Minibinder design against a DUF72 domain-containing protein

The target is a DUF72 domain-containing protein from Piscirickettsiaceae.

Target sequence: MIENLSIGTRSWTNQAWQSFFPEDLPVDWQLDYYSHYFNCVLVPETQWLAWTEQQLIDFAEALEGEGFEFFFELKASFVEQTGKQFTAIKSHFQSMAVGILMIDTAQSLPDQLNDFHVTLFSETESLPGWRWHYNGEVCSGYPLGYVSNLPVEGKMQSSCLQSFMDSLPPDLEKAHFIVADEALAIESVQNLKIIAEVMGF

Starting binder sequence: MKRKKLSKEEEKRILFRFFESALKNASERLFRVLEKFPELPRTSGSSSRELEKRLEKVLSRFVSRVASIFEKFASRWEKEQ

Modelled complex:
Amino acid sequence: MIENLSIGTRSWTNQAWQSFFPEDLPVDWQLDYYSHYFNCVLVPETQWLAWTEQQLIDFAEALEGEGFEFFFELKASFVEQTGKQFTAIKSHFQSMAVGILMIDTAQSLPDQLNDFHVTLFSETESLPGWRWHYNGEVCSGYPLGYVSNLPVEGKMQSSCLQSFMDSLPPDLEKAHFIVADEALAIESVQNLKIIAEVMGF
Amino acid sequence: MKRKKLSKEEEKRILFRFFESALKNASERLFRVLEKFPELPRTSGSSSRELEKRLEKVLSRFVSRVASIFEKFASRWEKEQ
Repeated sequence: MIENLSIGTRSWTNQAWQSFFPEDLPVDWQLDYYSHYFNCVLVPETQWLAWTEQQLIDFAEALEGEGFEFFFELKASFVEQTGKQFTAIKSHFQSMAVGILMIDTAQSLPDQLNDFHVTLFSETESLPGWRWHYNGEVCSGYPLGYVSNLPVEGKMQSSCLQSFMDSLPPDLEKAHFIVADEALAIESVQNLKIIAEVMGF
Repeated sequence: MKRKKLSKEEEKRILFRFFESALKNASERLFRVLEKFPELPRTSGSSSRELEKRLEKVLSRFVSRVASIFEKFASRWEKEQ
């Protein structure tokens, strides 16, 4: 049975969450602040593609030794720049760079990126191995929960979490669950973490 | 883009803000969990023992979370001296 569940969000820069950050907090410190509330994040493709090497250095220094974990969204076709950026990310983040979440279509990765775990979120394709089906959405491959819409009612949130946890391989020591519902206030995601803890996850 | 450089006094103020916010969040999370927790049964039974085990897990996680917050603060404070 899985005893650890890390709940995170897609990005930390959503407009709905800007009041979550203190007004006097510099924008480039927002990830540090986020990491005191969440231990993982799914980074949108447009964000990590635009990261500079200095940003990678700064993020790695700020989060080193924290146990923080990154997942990276991949939606566009893989090109050489994609591979170069993932290589730079892995070089600086090391064990913090955990996995890639592919959207809609599975893509082959170059051999030098084999240490990334890969999850596919798709209605039409799946990767071999683990699979979780929720509300018409399918995650497959490496276990990573991902929902595009989080139900508002606590009973439905509990059911969603239980379904995800029940799907997991018995050997998995830590699980990750990403809420990508940009319309939700951050307090709703924090409430989901409370529900998970009450359930024993 | 480079991380904004701040004076040492500004960095210490922000570091204290992080520490206060993290402790507040850990405390509020504990209380919200306890509010949602079923009231502990006064009768004997496996459900009573199960709730006690879940409560112990919640409290242990809280203690660990607080310890981690203090360790992170102390480490970052030493770097900013």

All structures and binding outcomes here are computed predictions, not measurements.

Trial 1 changes the binder's Leu6 to Ile, Arg13 to Tyr, Ser21 to Gln and Arg61 to Trp, and the predicted result is a large setback. Originally, Ser21 hydrogen-bonds to target Tyr33 and Tyr37, and Arg61 to the backbone of target Phe201. Disturbing these bonds may matter, but the variant cannot be placed reliably on the target.

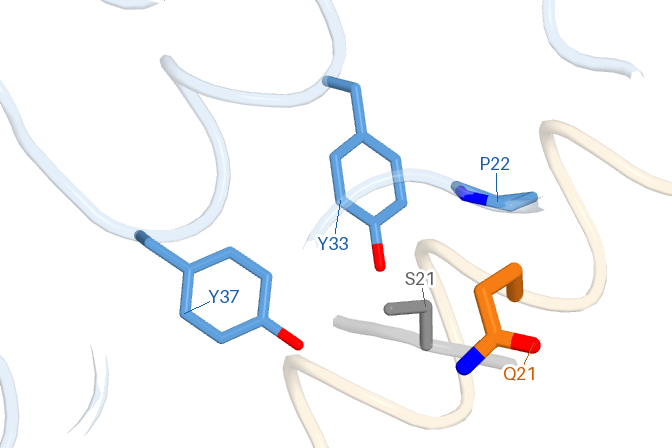
Ser21 to Gln, with the old side chain gray, the new one orange, and target Pro22, Tyr33 and Tyr37 blue. These views use one predicted model apiece and draw its polar contacts as dashes; only those that persist from model to model count as bonds in the text.

Trial 2 changes Ala22 to Val and Lys57 to Arg, and the variant outperforms the starting design in predicted binding. In the binder's first helix, valine keeps alanine's contact with target His36 and also reaches Tyr33, plausibly covering more of this aromatic patch. In the second helix, arginine retains the backbone hydrogen bond to target Gly200 and adds packing there. Either could help, and both are carried forward.

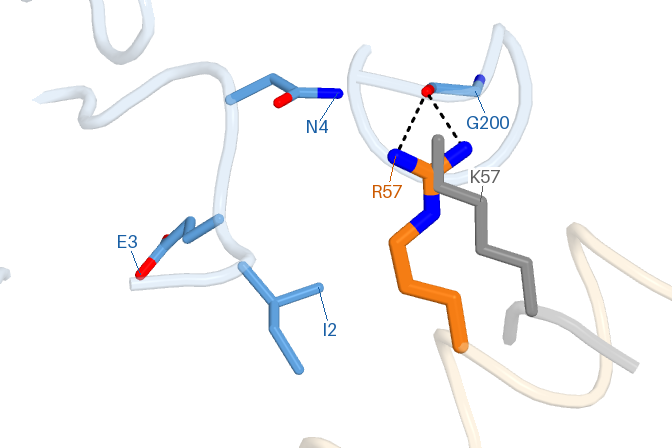
Lys57 to Arg, with target Ile2, Glu3, Asn4 and Gly200.

In trial 3, Leu15 to Tyr with Arg17 to Gln is unfavorable for predicted binding. Tyrosine rests against target Trp29, which leucine only grazes. Glutamine, however, gives up arginine's hold on a target loop: packing on Pro22, a backbone hydrogen bond to Glu23 and a salt bridge with Asp24. That loss probably outweighs the added aromatic contact.

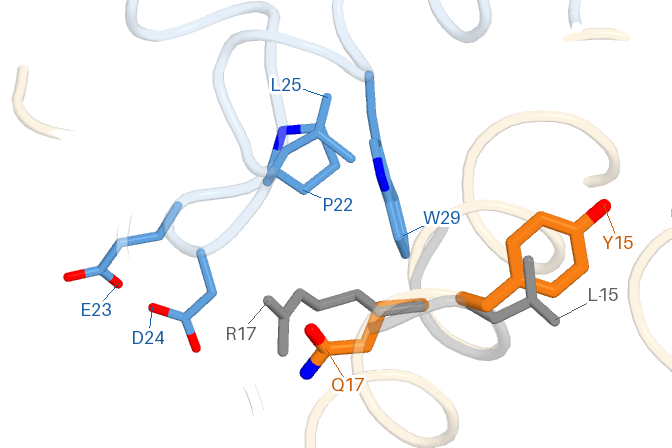
Arg17 to Gln and Leu15 to Tyr, with target Pro22, Glu23, Asp24 and Trp29.

Trial 4 pairs Leu40 to Phe with Arg54 to Phe, with no appreciable predicted effect on binding. Phe40, in a binder loop, extends leucine's contact with target Val198 to Ser158 and Met199, while Phe54 loses arginine's hydrogen bond to the Val198 backbone. Gain and loss may cancel, and neither replacement is kept.

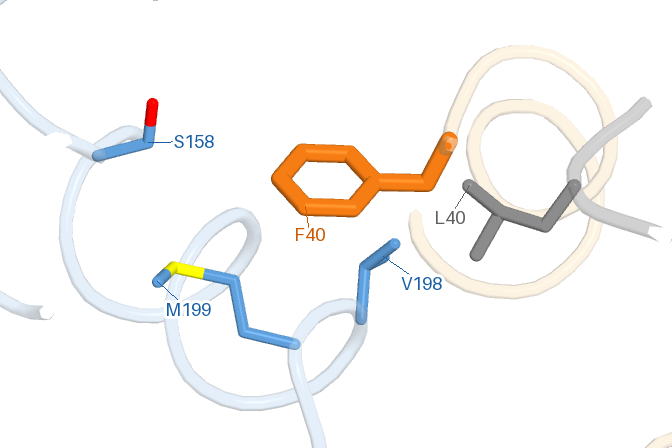
Leu40 to Phe, with target Ser158, Val198 and Met199.

Trial 5 changes Arg3 to Trp and Arg54 to Leu, which decreases modelled binding. The binder's N-terminal loop loses Arg3's contact with target Asp28. Leucine's side chain cannot hydrogen-bond to target Val198 and only skims that region, so both positions give up contacts for little return.

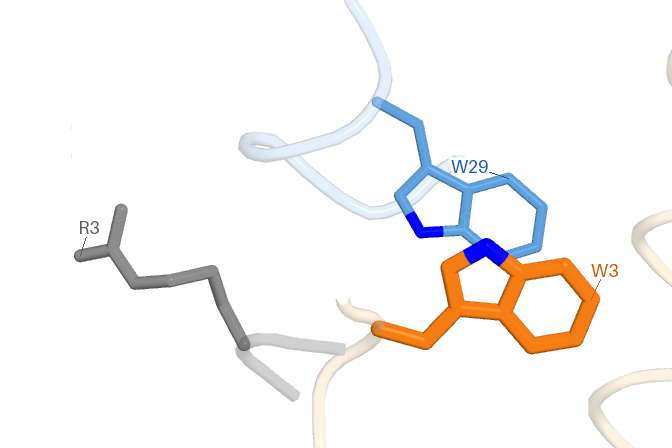
Arg3 to Trp near target Trp29, with the old binder overlaid on the new pose.

In trial 6, after Ile14 to His, Val22 to Met, Val33 to Ile and Arg61 to His, predicted binding deteriorates sharply. No dependable pose emerges to show why. Histidine may be too polar to replace Ile14 against target Pro26 and Trp29, and too short and weakly charged to reproduce Arg61's salt bridge with target Glu197.

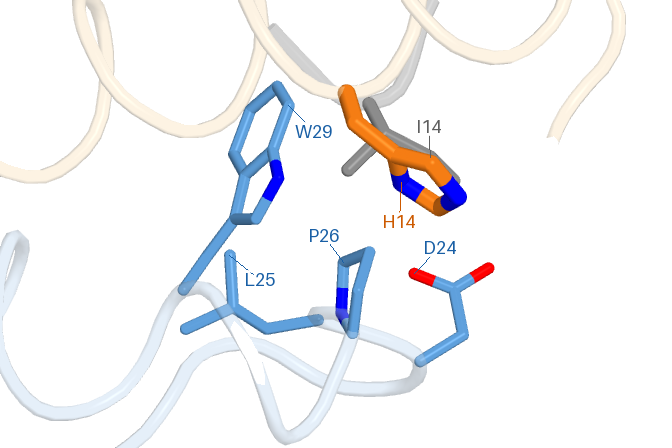
Ile14 to His, with target Asp24, Leu25, Pro26 and Trp29.

Trial 7, Glu11 to Tyr with Arg54 to Phe, amounts to a large predicted setback, leaving the binder's placement uncertain. Glu11 lies against target Trp29, where a bulky ring may not fit. Phe54 is tolerated in trial 4, but Phe40 may compensate there, so tyrosine cannot take the blame alone.

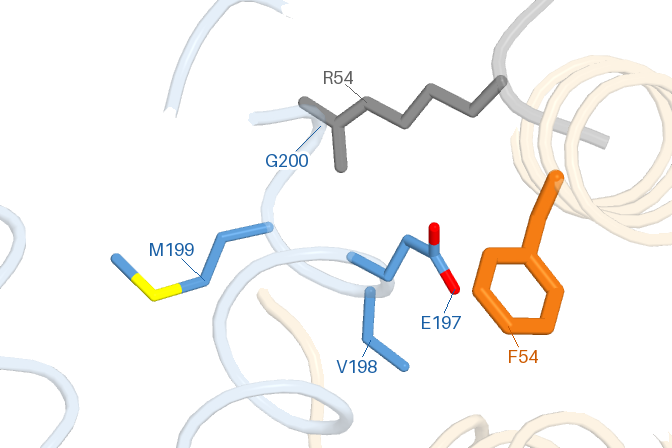
Arg54 to Phe overlaid on the earlier pose, with target Glu197 through Gly200.

In trial 8, the variant with Lys36 to Arg and Arg61 to Ile is predicted to underperform the best design so far. Arg36 stays against target Val198 and gains a hydrogen bond to Asn191. Ile61 loses both the salt bridge with target Glu197 and the backbone bond to Phe201, suggesting that this site prefers a long, positive hydrogen-bond donor.

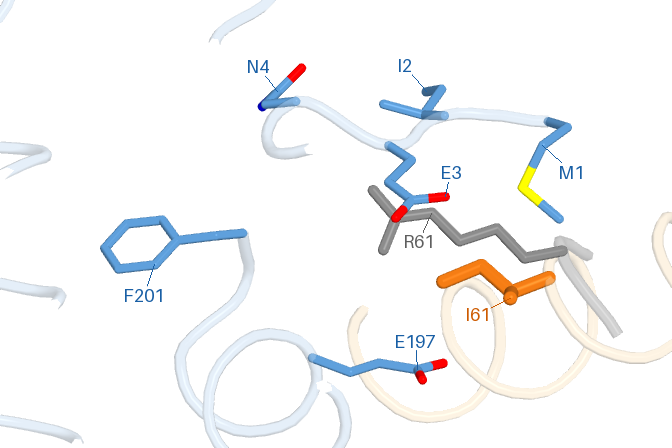
Arg61 to Ile, with target Ile2, Glu3, Glu197 and Phe201.

Trial 9 combines Arg3 to Leu, Phe18 to Arg, Lys36 to Glu and Arg65 to Met, and is strongly unfavorable for computed binding. Phe18 normally sits among target Leu25, Asp32, Tyr33 and His36. Burying a charge in place of its ring could be costly, though without a trustworthy pose or separate variants the cause stays open.

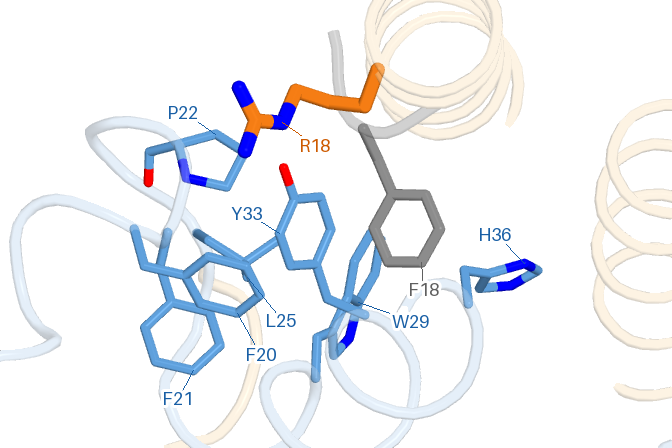
Phe18 to Arg overlaid on the earlier pose, with target Leu25, Trp29, Tyr33 and His36.

For trial 10, Met1 to Glu with Phe19 to His, the prediction is strongly unfavorable. Local contacts do not explain it: position 1 has no lasting partner before or after, and Phe19 merely brushes target His36. The binder shifts, separating its Ile14 from target Pro26 and its Arg29 from target Glu197. Phe19 may support the binder's own fold.

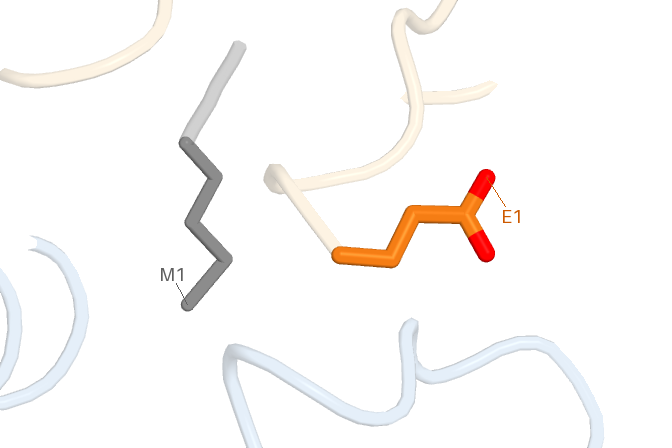
Met1 to Glu, with the old binder overlaid on the new pose and no target residue close enough to draw.

Trial 11 changes Ile14 to Thr and Lys36 to Gly, which greatly decreases modelled binding and yields no reliable pose. Ile14 covers target Pro26 and Trp29, while Lys36 lies against target Ile194 and Val198. Both replacements remove nonpolar surface, and glycine may also loosen the first helix.

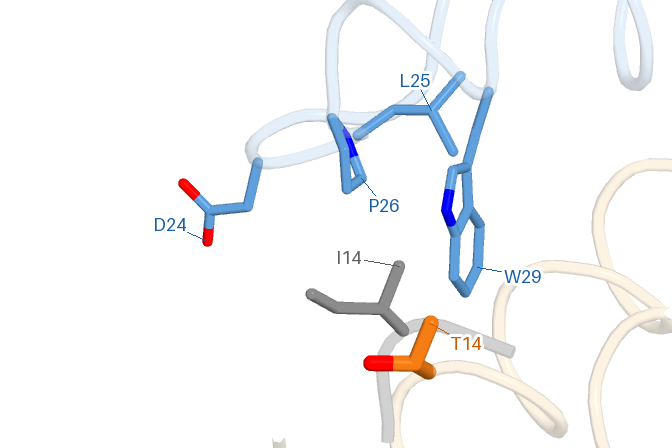
Ile14 to Thr overlaid on the earlier pose, with target Asp24, Leu25, Pro26 and Trp29.

In trial 12, after Phe37 to Leu and Val58 to Ala, predicted binding improves. Leucine preserves the packing on target Val198, while alanine largely withdraws from target Glu197. Elsewhere, binder Asn25 gains a hydrogen bond to target Gln190, and binder Lys72 meets target His36. The smaller side chains may let the helices settle better, and both are carried forward.

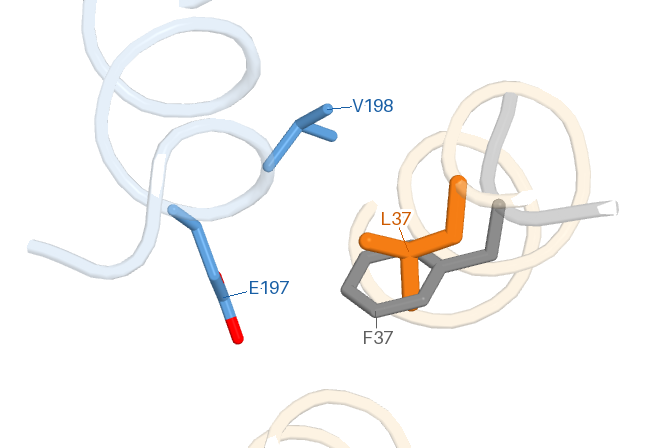
Phe37 to Leu, with target Glu197 and Val198.

Trial 13, Arg3 to Ser with Lys53 to Arg, is predicted to be a neutral change. Serine drops the salt bridge with target Asp28, and neither side chain at binder position 53 holds a target contact. The Arg3 bridge therefore looks dispensable. Neither replacement is kept.

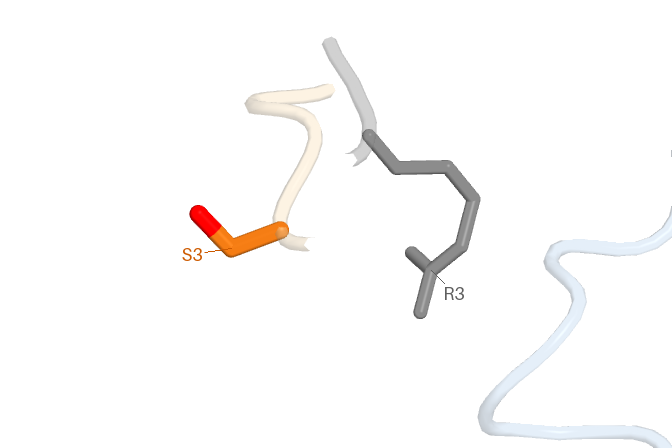
Arg3 to Ser, with the old binder overlaid on the new pose and no target residue close enough to draw.

In trial 14, the variant with Lys36 to Asp and Arg65 to Ile underperforms the best design so far in computed binding. Position 36 still meets target Val198 and position 65 remains marginal, so their contacts explain little, although binder Arg57 loses its packing on target Gly200. A less positive binder may suit this acidic surface less well.

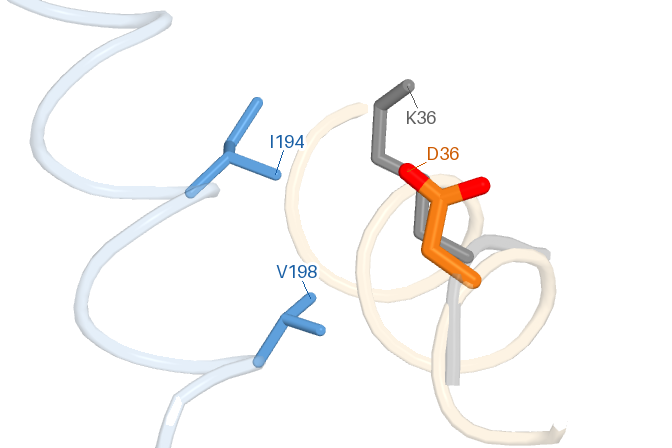
Lys36 to Asp, with target Ile194 and Val198.

Trial 15 combines Arg32 to Ser, Val33 to His, Arg54 to Tyr and Arg61 to Trp, and is highly unfavorable for predicted binding. His33 adds a hydrogen bond to target Glu197. The arginines, however, take with them the salt bridge to that residue and hydrogen bonds to target Asn191 and the backbone of Val198, Met199 and Phe201. Aromatic bulk appears a poor substitute for this polar network.

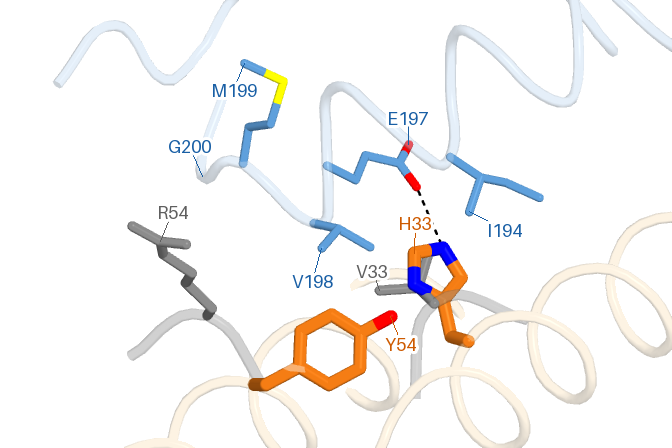
Val33 to His and Arg54 to Tyr, with target Ile194 and Glu197 through Gly200.

For trial 16, Leu6 to Lys, Leu37 to Lys, Leu40 to Glu and Lys72 to Arg, the prediction is very unfavorable. Arg72 preserves the salt bridges with target Asp32 and Glu66, and position 6 stays peripheral. The likelier cause is placing charges at binder positions 37 and 40, which both lose contact with the target's hydrophobic Val198. Hydrogen bonds to the backbone of target Met199 and Gly200 also disappear.

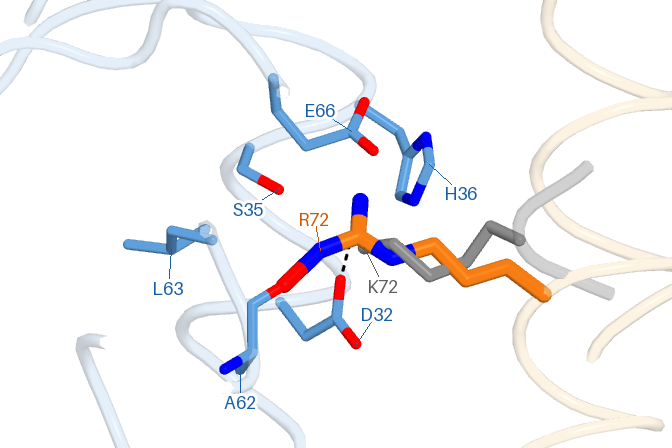
Lys72 to Arg, with target Asp32, His36, Ala62 and Glu66.

Trial 17 changes Asn25 to Gly, Arg29 to His, Lys53 to Arg and Arg76 to Tyr, which increases modelled binding. His29 trades a salt bridge with target Glu197 for a hydrogen bond and packs against target Lys193, plausibly relieving arginine's repulsion there. Arg53, idle in trial 13, now forms a salt bridge with target Glu3. Tyr76 hydrogen-bonds to target Asp32 in place of a salt bridge, and Gly25 loses the bond to target Gln190. Their contributions cannot be separated, and all four are kept.

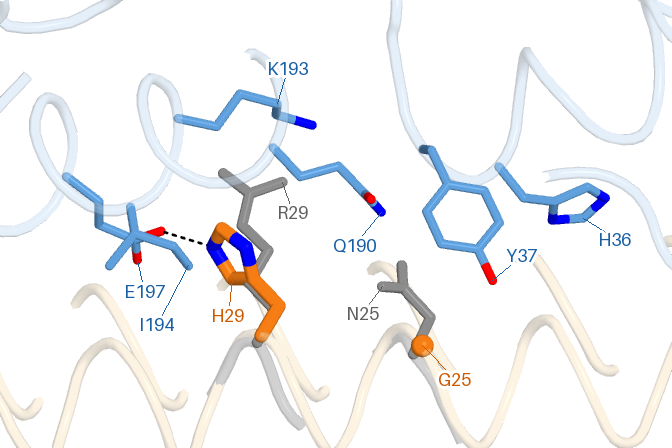
Arg29 to His and Asn25 to Gly, with target Tyr37, Gln190, Lys193, Ile194 and Glu197.

The best design overall combines the replacements of trials 2, 12 and 17, and its predicted binding is far better than that of the start.

Final binder sequence: MKRKKLSKEEEKRILFRFFESVLKGASEHLFRVLEKLPELPRTSGSSSRELERRLERALSRFVSRVASIFEKFASYWEKEQ

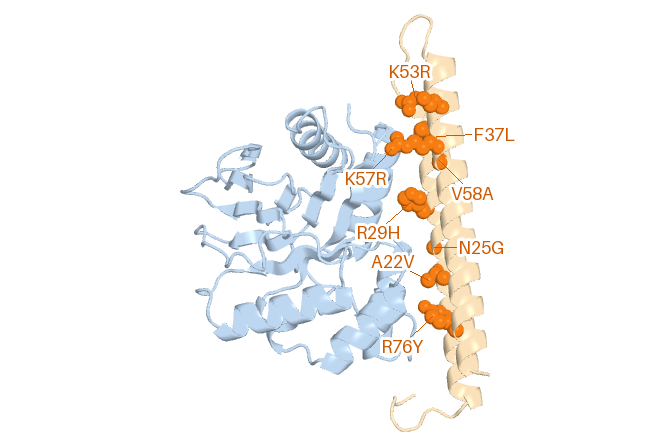
The final complex, with the target pale blue, the binder pale orange and side chains that differ from the start as orange spheres.

The predictions favor a binder whose first helix covers two target patches with nonpolar side chains. Binder Ile14, Phe18 and Val22 meet the patch around target Pro26, Trp29, Tyr33 and His36, while binder Val33, Lys36 and Leu37 meet target Ile194 and Val198. Modest size changes among nonpolar residues can help, and a largely uncharged hydrogen-bonding side chain at binder position 29 appears to suit target Lys193 and Glu197.

Around these patches, the predictions favor long, positive side chains: binder Arg17 for target Asp24, Lys72 for target Asp32 and Glu66, and Arg54, Arg57 and Arg61 for the target's C-terminal backbone, with Arg61 also reaching Glu197. They argue against exchanging those arginines for hydrophobic residues, putting polar or charged groups at binder positions 14, 18, 19, 37 and 40, or making position 36 acidic. Each preference is inferred from replacements made in combination.